# Mutations in a minibinder against a KTSC domain-containing protein

The target was a KTSC domain-containing protein from Candidatus Berkelbacteria.

Target sequence: MEETKQEVGERIRVLASFAPHKILIHFFNWRNRNYRVDTANLFHIEKSNNRSFYHFAVSAAGNDYQIVFNPTTLEWYLRDIVNR

Starting binder sequence: DEEEEFNFEKINEKLIEEIINKFSGILLIIPPPGAPPLFPDPKKYKWRLIINYKDKVLVIYTSKETKAEEILELIKKFVKQ

All structures and binding effects described here were computed, and none was measured.

## Design 1: Glu35, Phe48 and Lys52

With glutamate in place of the binder's Ala35, phenylalanine in place of Arg48 and lysine in place of Asn52, predicted affinity fell. Ala35 had no steady contact, but Arg48 and Asn52, on the binder's second strand, had paired backbones with target Phe18 and Val14. No reliable pose emerged. Lysine may have been repelled by target Arg13, though no mutation was isolated. The starting binder remained the reference, the best design so far.

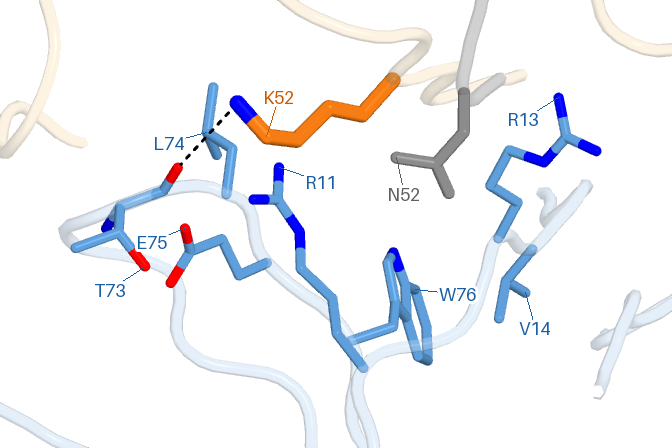
Lysine (orange) in place of Asn52 (gray), with target residues (blue) including Arg13, Val14 and Trp76. In every panel, a dashed line is a polar contact in that particular model; a bond that most other predictions lack is treated as absent in the text.

## Design 2: Thr52

Threonine in place of Asn52 was predicted to be roughly neutral for binding. Like asparagine, it lay against target Arg13, paired backbones with Val14 and made a further hydrogen bond to that residue's backbone. Another small polar side chain apparently sufficed. The reference kept Asn52.

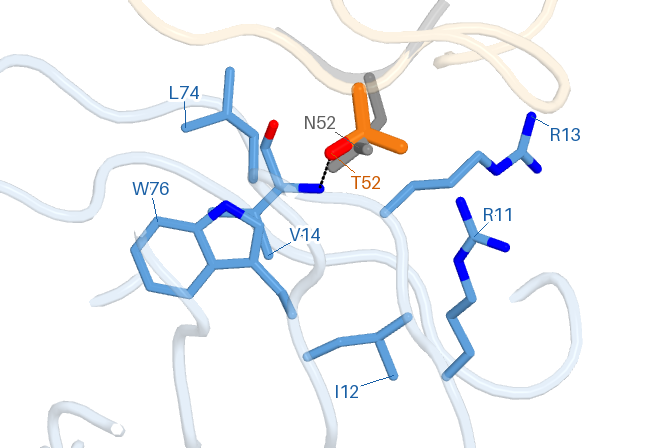
Threonine in place of Asn52, with target Arg13, Val14 and Trp76.

## Design 3: Tyr47

Tyrosine in place of Trp47, on the second strand, favored binding in the model. Both rings rested on target Ala19 and Pro20, so the contacts did not explain the gain. Aromatic faces stack well on proline, and the smaller ring may have fitted more easily. This design became the reference.

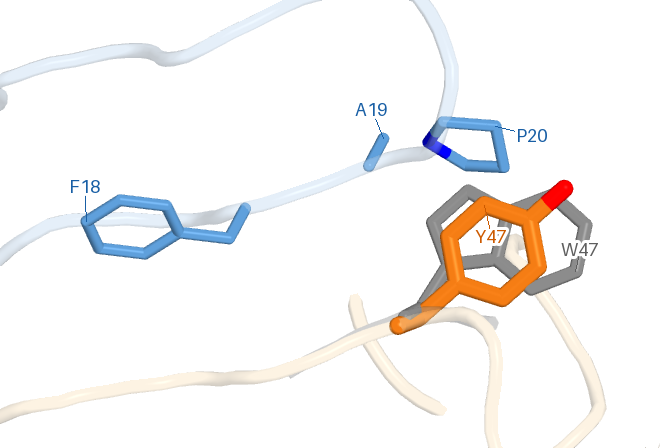
Tyrosine in place of Trp47, with target Phe18, Ala19 and Pro20.

## Design 4: Lys24, Val52 and Lys68

Together, lysine in place of Ser24, valine in place of Asn52 and lysine in place of Ala68 appeared to disfavor predicted binding strongly. The complex could not be modelled with confidence. Only Asn52 had made steady contact, and valine could not supply its side-chain hydrogen bond to target Val14, but either lysine could also have contributed.

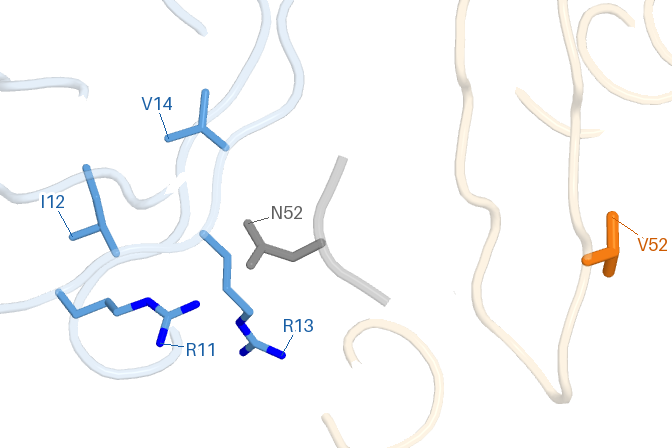
Valine in place of Asn52, overlaid on the earlier pose, with target Arg13 and Val14.

## Design 5: Tyr3, His36 and Thr49

The variant with tyrosine in place of Glu3, histidine in place of Pro36 and threonine in place of Leu49 was predicted to lose much affinity. Its placement was uncertain. Glu3 had no steady partner, Pro36 had grazed target Thr72, and Leu49 had rested on target Ser17. Lost loop rigidity or nonpolar bulk could have been responsible.

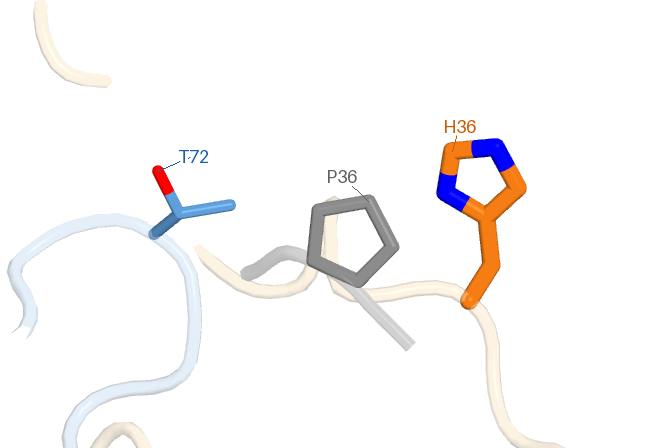
Histidine in place of Pro36, overlaid on the earlier pose, with target Thr72.

## Design 6: Gln7, Trp9 and Ala50

Glutamine in place of Asn7, tryptophan in place of Glu9 and alanine in place of Ile50 greatly destabilized the modelled complex. No dependable pose remained. Asn7 had only brushed target Asn34, but Glu9 had formed a salt bridge with target Arg13, and Ile50 had packed against target Phe18 while pairing backbones with Ala16. Removing both charge and hydrophobic bulk plausibly hurt.

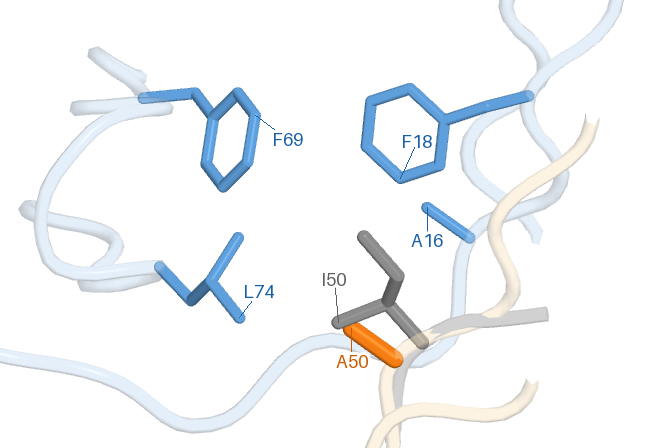
Alanine in place of Ile50, with target Ala16, Phe18, Phe69 and Leu74.

## Design 7: His46, Ile49 and Ile59

With histidine in place of Lys46, isoleucine in place of Leu49 and isoleucine in place of Val59, predicted affinity dropped. His46 still met target Pro20. Ile49 traded packing on target Ser17 for light contact along Leu15, Ala16 and Ser17, while Ile59, on the third strand, pressed more closely on target Leu74. These mixed shifts identified no single cause.

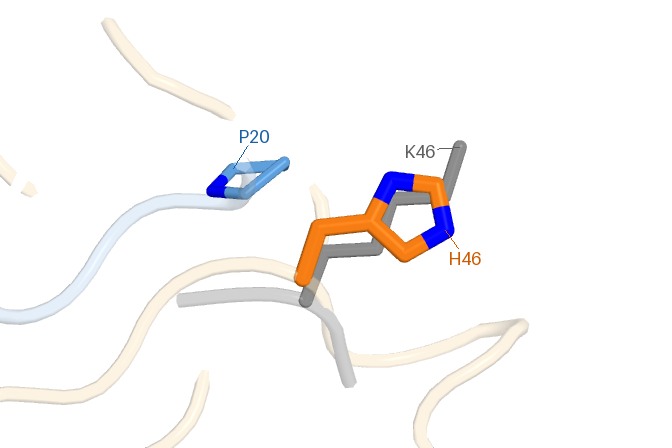
Histidine in place of Lys46, with target Pro20.

## Design 8: Val52

Valine in place of Asn52 was predicted to be detrimental to binding. It lay against target Arg13 and paired backbones with Val14, but lacked a side-chain hydrogen bond. Since the similarly shaped threonine had been tolerated, the polar group probably mattered. This loss was smaller than that of design 4.

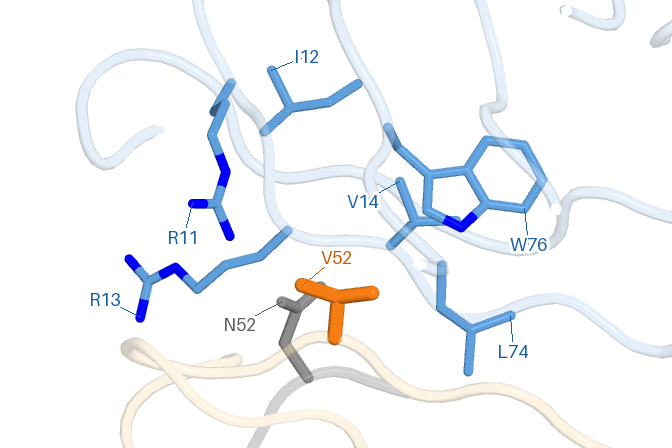
Valine in place of Asn52, with target Arg13, Val14, Leu74 and Trp76.

## Design 9: Leu8, Val47 and Thr72

Leucine in place of Phe8, valine in place of Tyr47 and threonine in place of Leu72 strongly disfavored binding in the model. The binder found no convincing position. Phe8 had nestled among target Arg13, Val14, Leu15, Phe27, Phe28 and Asn29, Tyr47 had covered target Ala19 and Pro20, and Leu72, on the second helix, had met target Leu15 and His26. Shrinking all three probably removed too much packing.

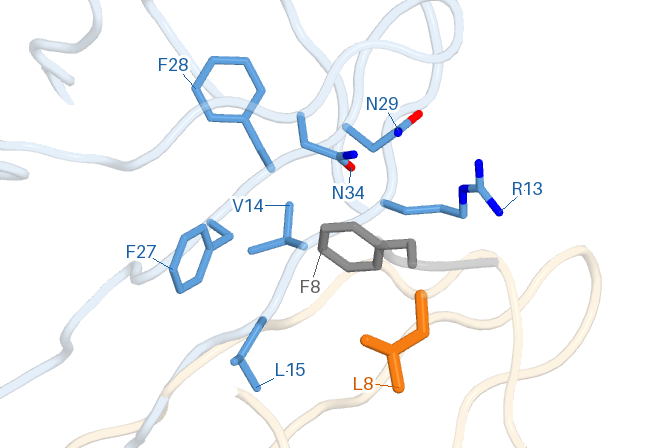
Leucine in place of Phe8, overlaid on the earlier pose, with target Arg13, Leu15 and Phe27.

## Design 10: Tyr9, Gly37 and Val50

Combined, tyrosine in place of Glu9, glycine in place of Pro37 and valine in place of Ile50 appeared highly unfavorable for predicted binding. No trustworthy pose resulted. Tyrosine could not form the salt bridge to target Arg13, glycine removed the ring that had rested on target Leu74, and valine offered target Phe18 less surface. Their separate effects were unresolved.

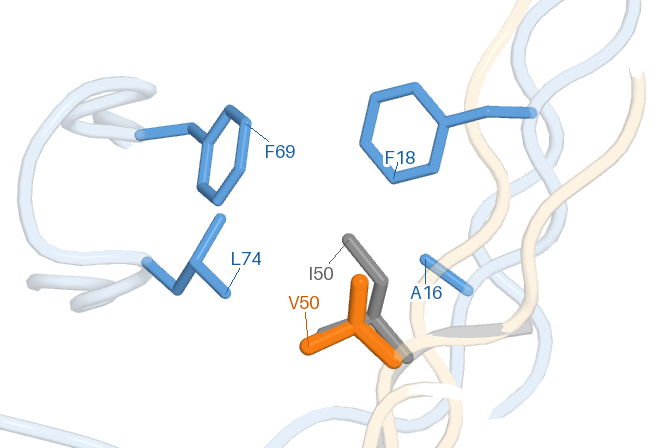
Valine in place of Ile50, overlaid on the earlier pose, with target Ala16, Phe18 and Phe69.

## Design 11: Tyr3, Arg46 and Lys47

The variant with tyrosine in place of Glu3, arginine in place of Lys46 and lysine in place of Tyr47 was expected to lose much affinity. Its binding mode was undetermined. Lys46 and Tyr47 had both contacted target Pro20, and exchanging a flat ring for a flexible, charged chain was a plausible, unisolated cause.

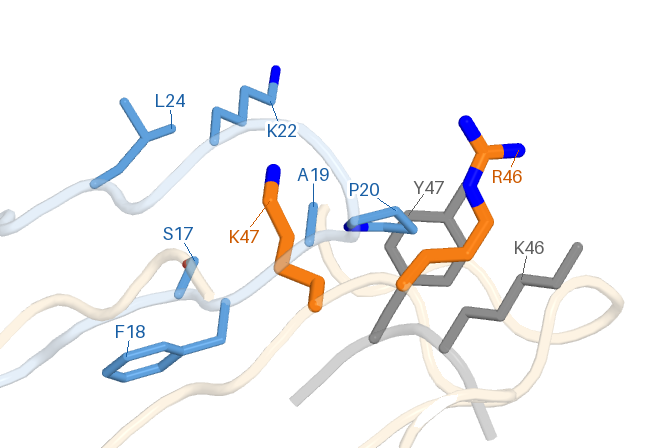
Lysine in place of Tyr47 and arginine in place of Lys46, overlaid on the earlier pose, with target Ala19 and Pro20.

## Design 12: Asp9, Arg46 and Leu48

Aspartate in place of Glu9, arginine in place of Lys46 and leucine in place of Arg48 left the modelled complex about as stable. Asp9 kept the salt bridge to target Arg13, Arg46 lay on target Pro20, and Leu48 retained both packing and backbone pairing with target Phe18. Leucine presumably stood in for arginine's aliphatic stem. None was carried forward.

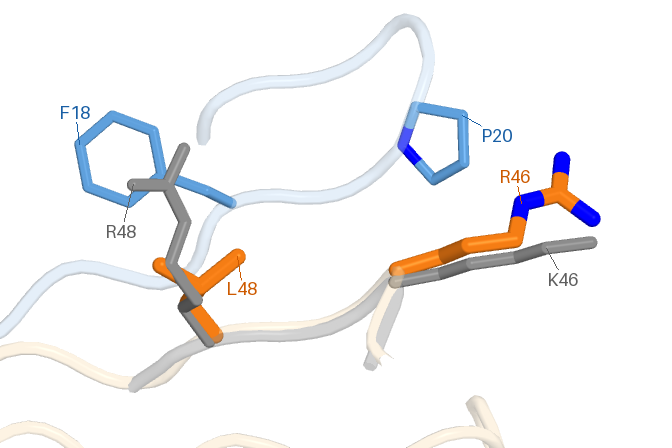
Leucine in place of Arg48 and arginine in place of Lys46, with target Phe18 and Pro20.

## Design 13: Arg9, Tyr48 and Thr50

With arginine in place of Glu9, tyrosine in place of Arg48 and threonine in place of Ile50, predicted affinity fell sharply. The pose was unreliable. A positive charge replaced the salt-bridge partner of target Arg13, and both side chains that had packed against target Phe18 changed, one becoming aromatic and the other smaller and polar. Any of these could have contributed.

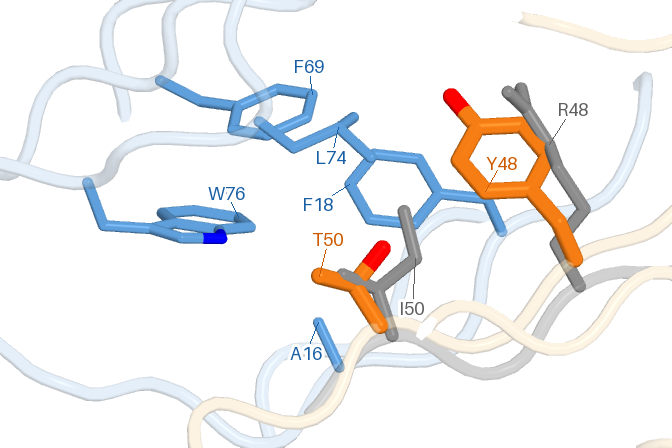
Threonine in place of Ile50 and tyrosine in place of Arg48, with target Ala16, Phe18 and Leu74.

## Design 14: His6, Val7 and Asp8

Histidine in place of Phe6, valine in place of Asn7 and aspartate in place of Phe8 were predicted to be very detrimental. No credible complex emerged. Both phenylalanines had packed against target Leu15 and Phe27 from the binder's N-terminal loop, and Phe6 had made a backbone hydrogen bond to target Asn34. Polar replacements probably suited this hydrophobic patch poorly.

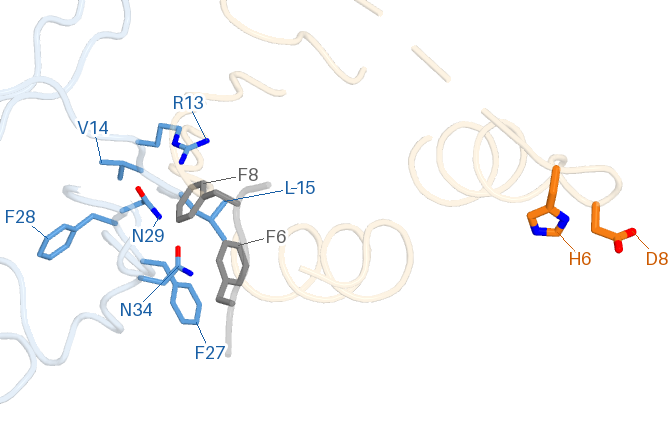
Aspartate in place of Phe8 and histidine in place of Phe6, overlaid on the earlier pose, with target Leu15, Phe27 and Asn34.

## Design 15: Lys68

Lysine in place of Ala68, on the second helix, strongly disfavored binding in the model. It left no confident pose, although alanine had made no steady target contact, so the contacts offered no explanation. A long, charged side chain may have crowded the interface or disturbed the binder's fold. This mutation alone could have accounted for design 4.

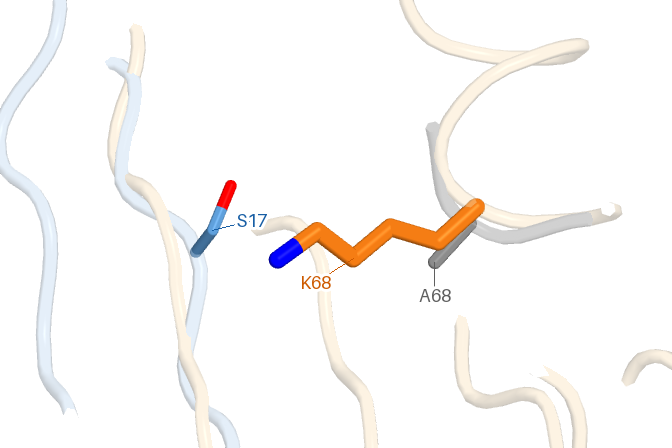
Lysine in place of Ala68, overlaid on the earlier pose, with target Ser17.

## Design 16: Thr47

On its own, threonine in place of Tyr47 appeared highly unfavorable for predicted binding. The binder could not be placed reliably. Threonine was probably too small to cover target Ala19 and Pro20 as the rings had. Together with the valine and lysine designs, this suggested that the position needed an aromatic side chain.

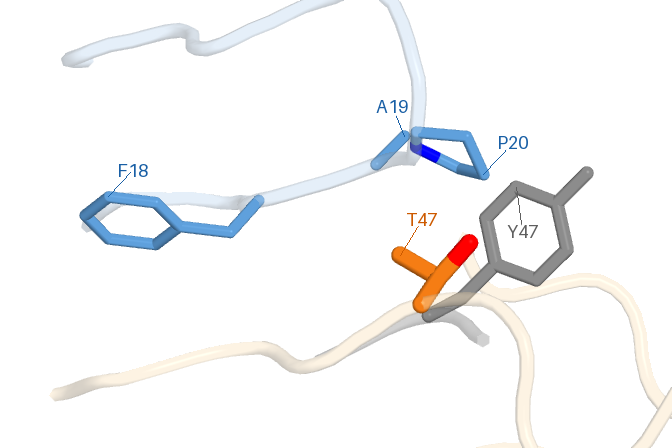
Threonine in place of Tyr47, with target Phe18, Ala19 and Pro20.

## Design 17: Phe51

The variant with phenylalanine in place of Ile51, on the second strand, was predicted to lose affinity. Both side chains packed against target Leu15, but the surroundings shifted. The binder's Phe6 lost contact with Leu15 and packed against target Asn34, while the binder's Ile75 gained contact with Leu15. The larger ring may have crowded a well-fitted cluster.

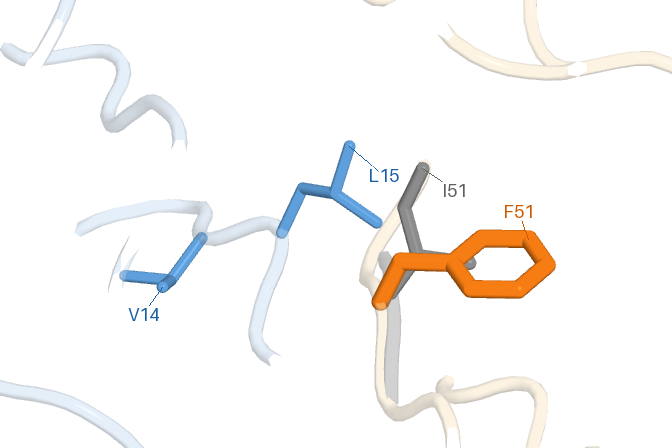
Phenylalanine in place of Ile51, with target Val14 and Leu15.

## Design 18: Gln3, Leu6 and Gln49

Glutamine in place of Glu3, leucine in place of Phe6 and glutamine in place of Leu49 greatly destabilized the modelled complex. No pose was well supported. The ring against target Leu15 and Phe27 was gone, and the side chain that had rested on target Ser17 became polar. Either could have mattered, and neither was isolated.

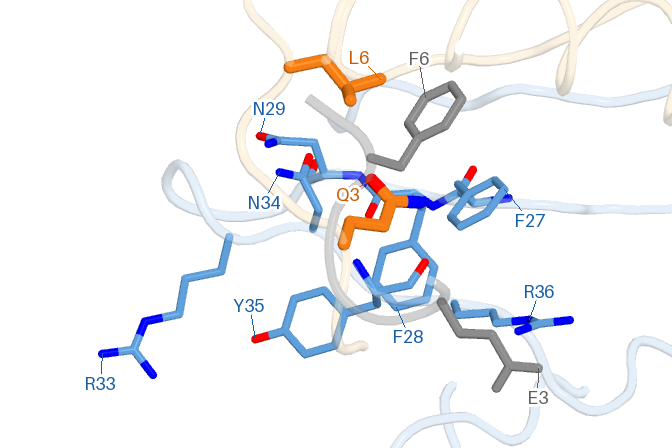
Leucine in place of Phe6 and glutamine in place of Glu3, overlaid on the earlier pose, with target Phe27 and Asn34.

## Design 19: Ile3, Leu39 and Ile49

With isoleucine in place of Glu3, leucine in place of Phe39 and isoleucine in place of Leu49, predicted affinity rose sharply. Ile3 gained a light contact with target Asn34, Leu39 lost the faint one Phe39 had with target Pro71, and Ile49 skimmed target Leu15, Ala16 and Ser17. These small shifts did not explain the gain. Isoleucine suits strands, but Ile49 also appeared in the less favorable design 7, so it could not be credited alone. This design became the reference.

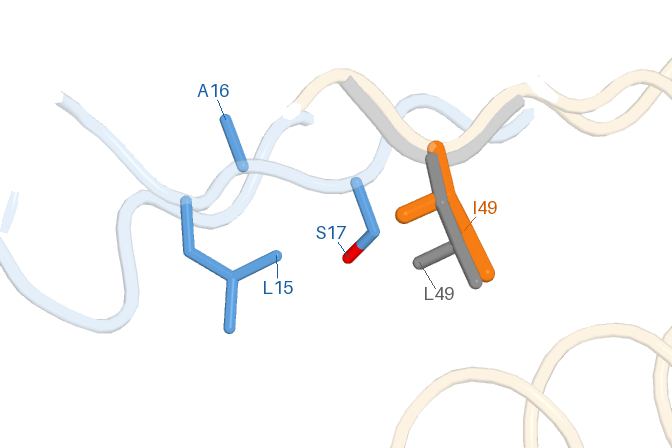
Isoleucine in place of Leu49, with target Leu15, Ala16 and Ser17.

## The final binder

Design 19 was the best overall, with a confidently modelled interface and far better predicted binding than the start. It carried Ile3, Leu39, Tyr47 and Ile49.

Final binder sequence: DEIEEFNFEKINEKLIEEIINKFSGILLIIPPPGAPPLLPDPKKYKYRIIINYKDKVLVIYTSKETKAEEILELIKKFVKQ

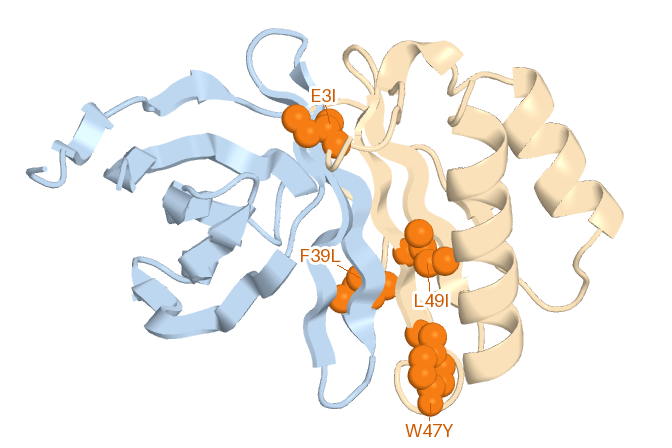
The final complex, with the target pale blue, the binder pale orange and side chains differing from the start as orange spheres.

## What the predictions favored against this target

The predictions favored a binder strand paired through positions 48, 50 and 52 with the backbone of target Phe18, Ala16 and Val14. Single mutations supported an aromatic ring at 47 over target Ala19 and Pro20, preferably tyrosine, and isoleucine over phenylalanine at 51, against target Leu15. Position 52 suited a small polar side chain, and in the final model Asn52 also hydrogen-bonded to target Trp76 and the backbone of target Leu74.

Combined mutations suggested, less directly, keeping phenylalanines at 6 and 8 around target Phe27, an acid at 9 for target Arg13, and isoleucine at 50 against target Phe18. Position 46 accepted lysine or arginine, and 48 arginine or leucine. The binder's Val57 on target Leu74, Leu72 on target Leu15 and His26, and Lys76 on target His26 and Phe27 completed the interface.

The predictions argued against a nonaromatic residue at 47, extra bulk at 51, losing the polar group at 52, and lysine at 68, even though that position made no steady contact with the target.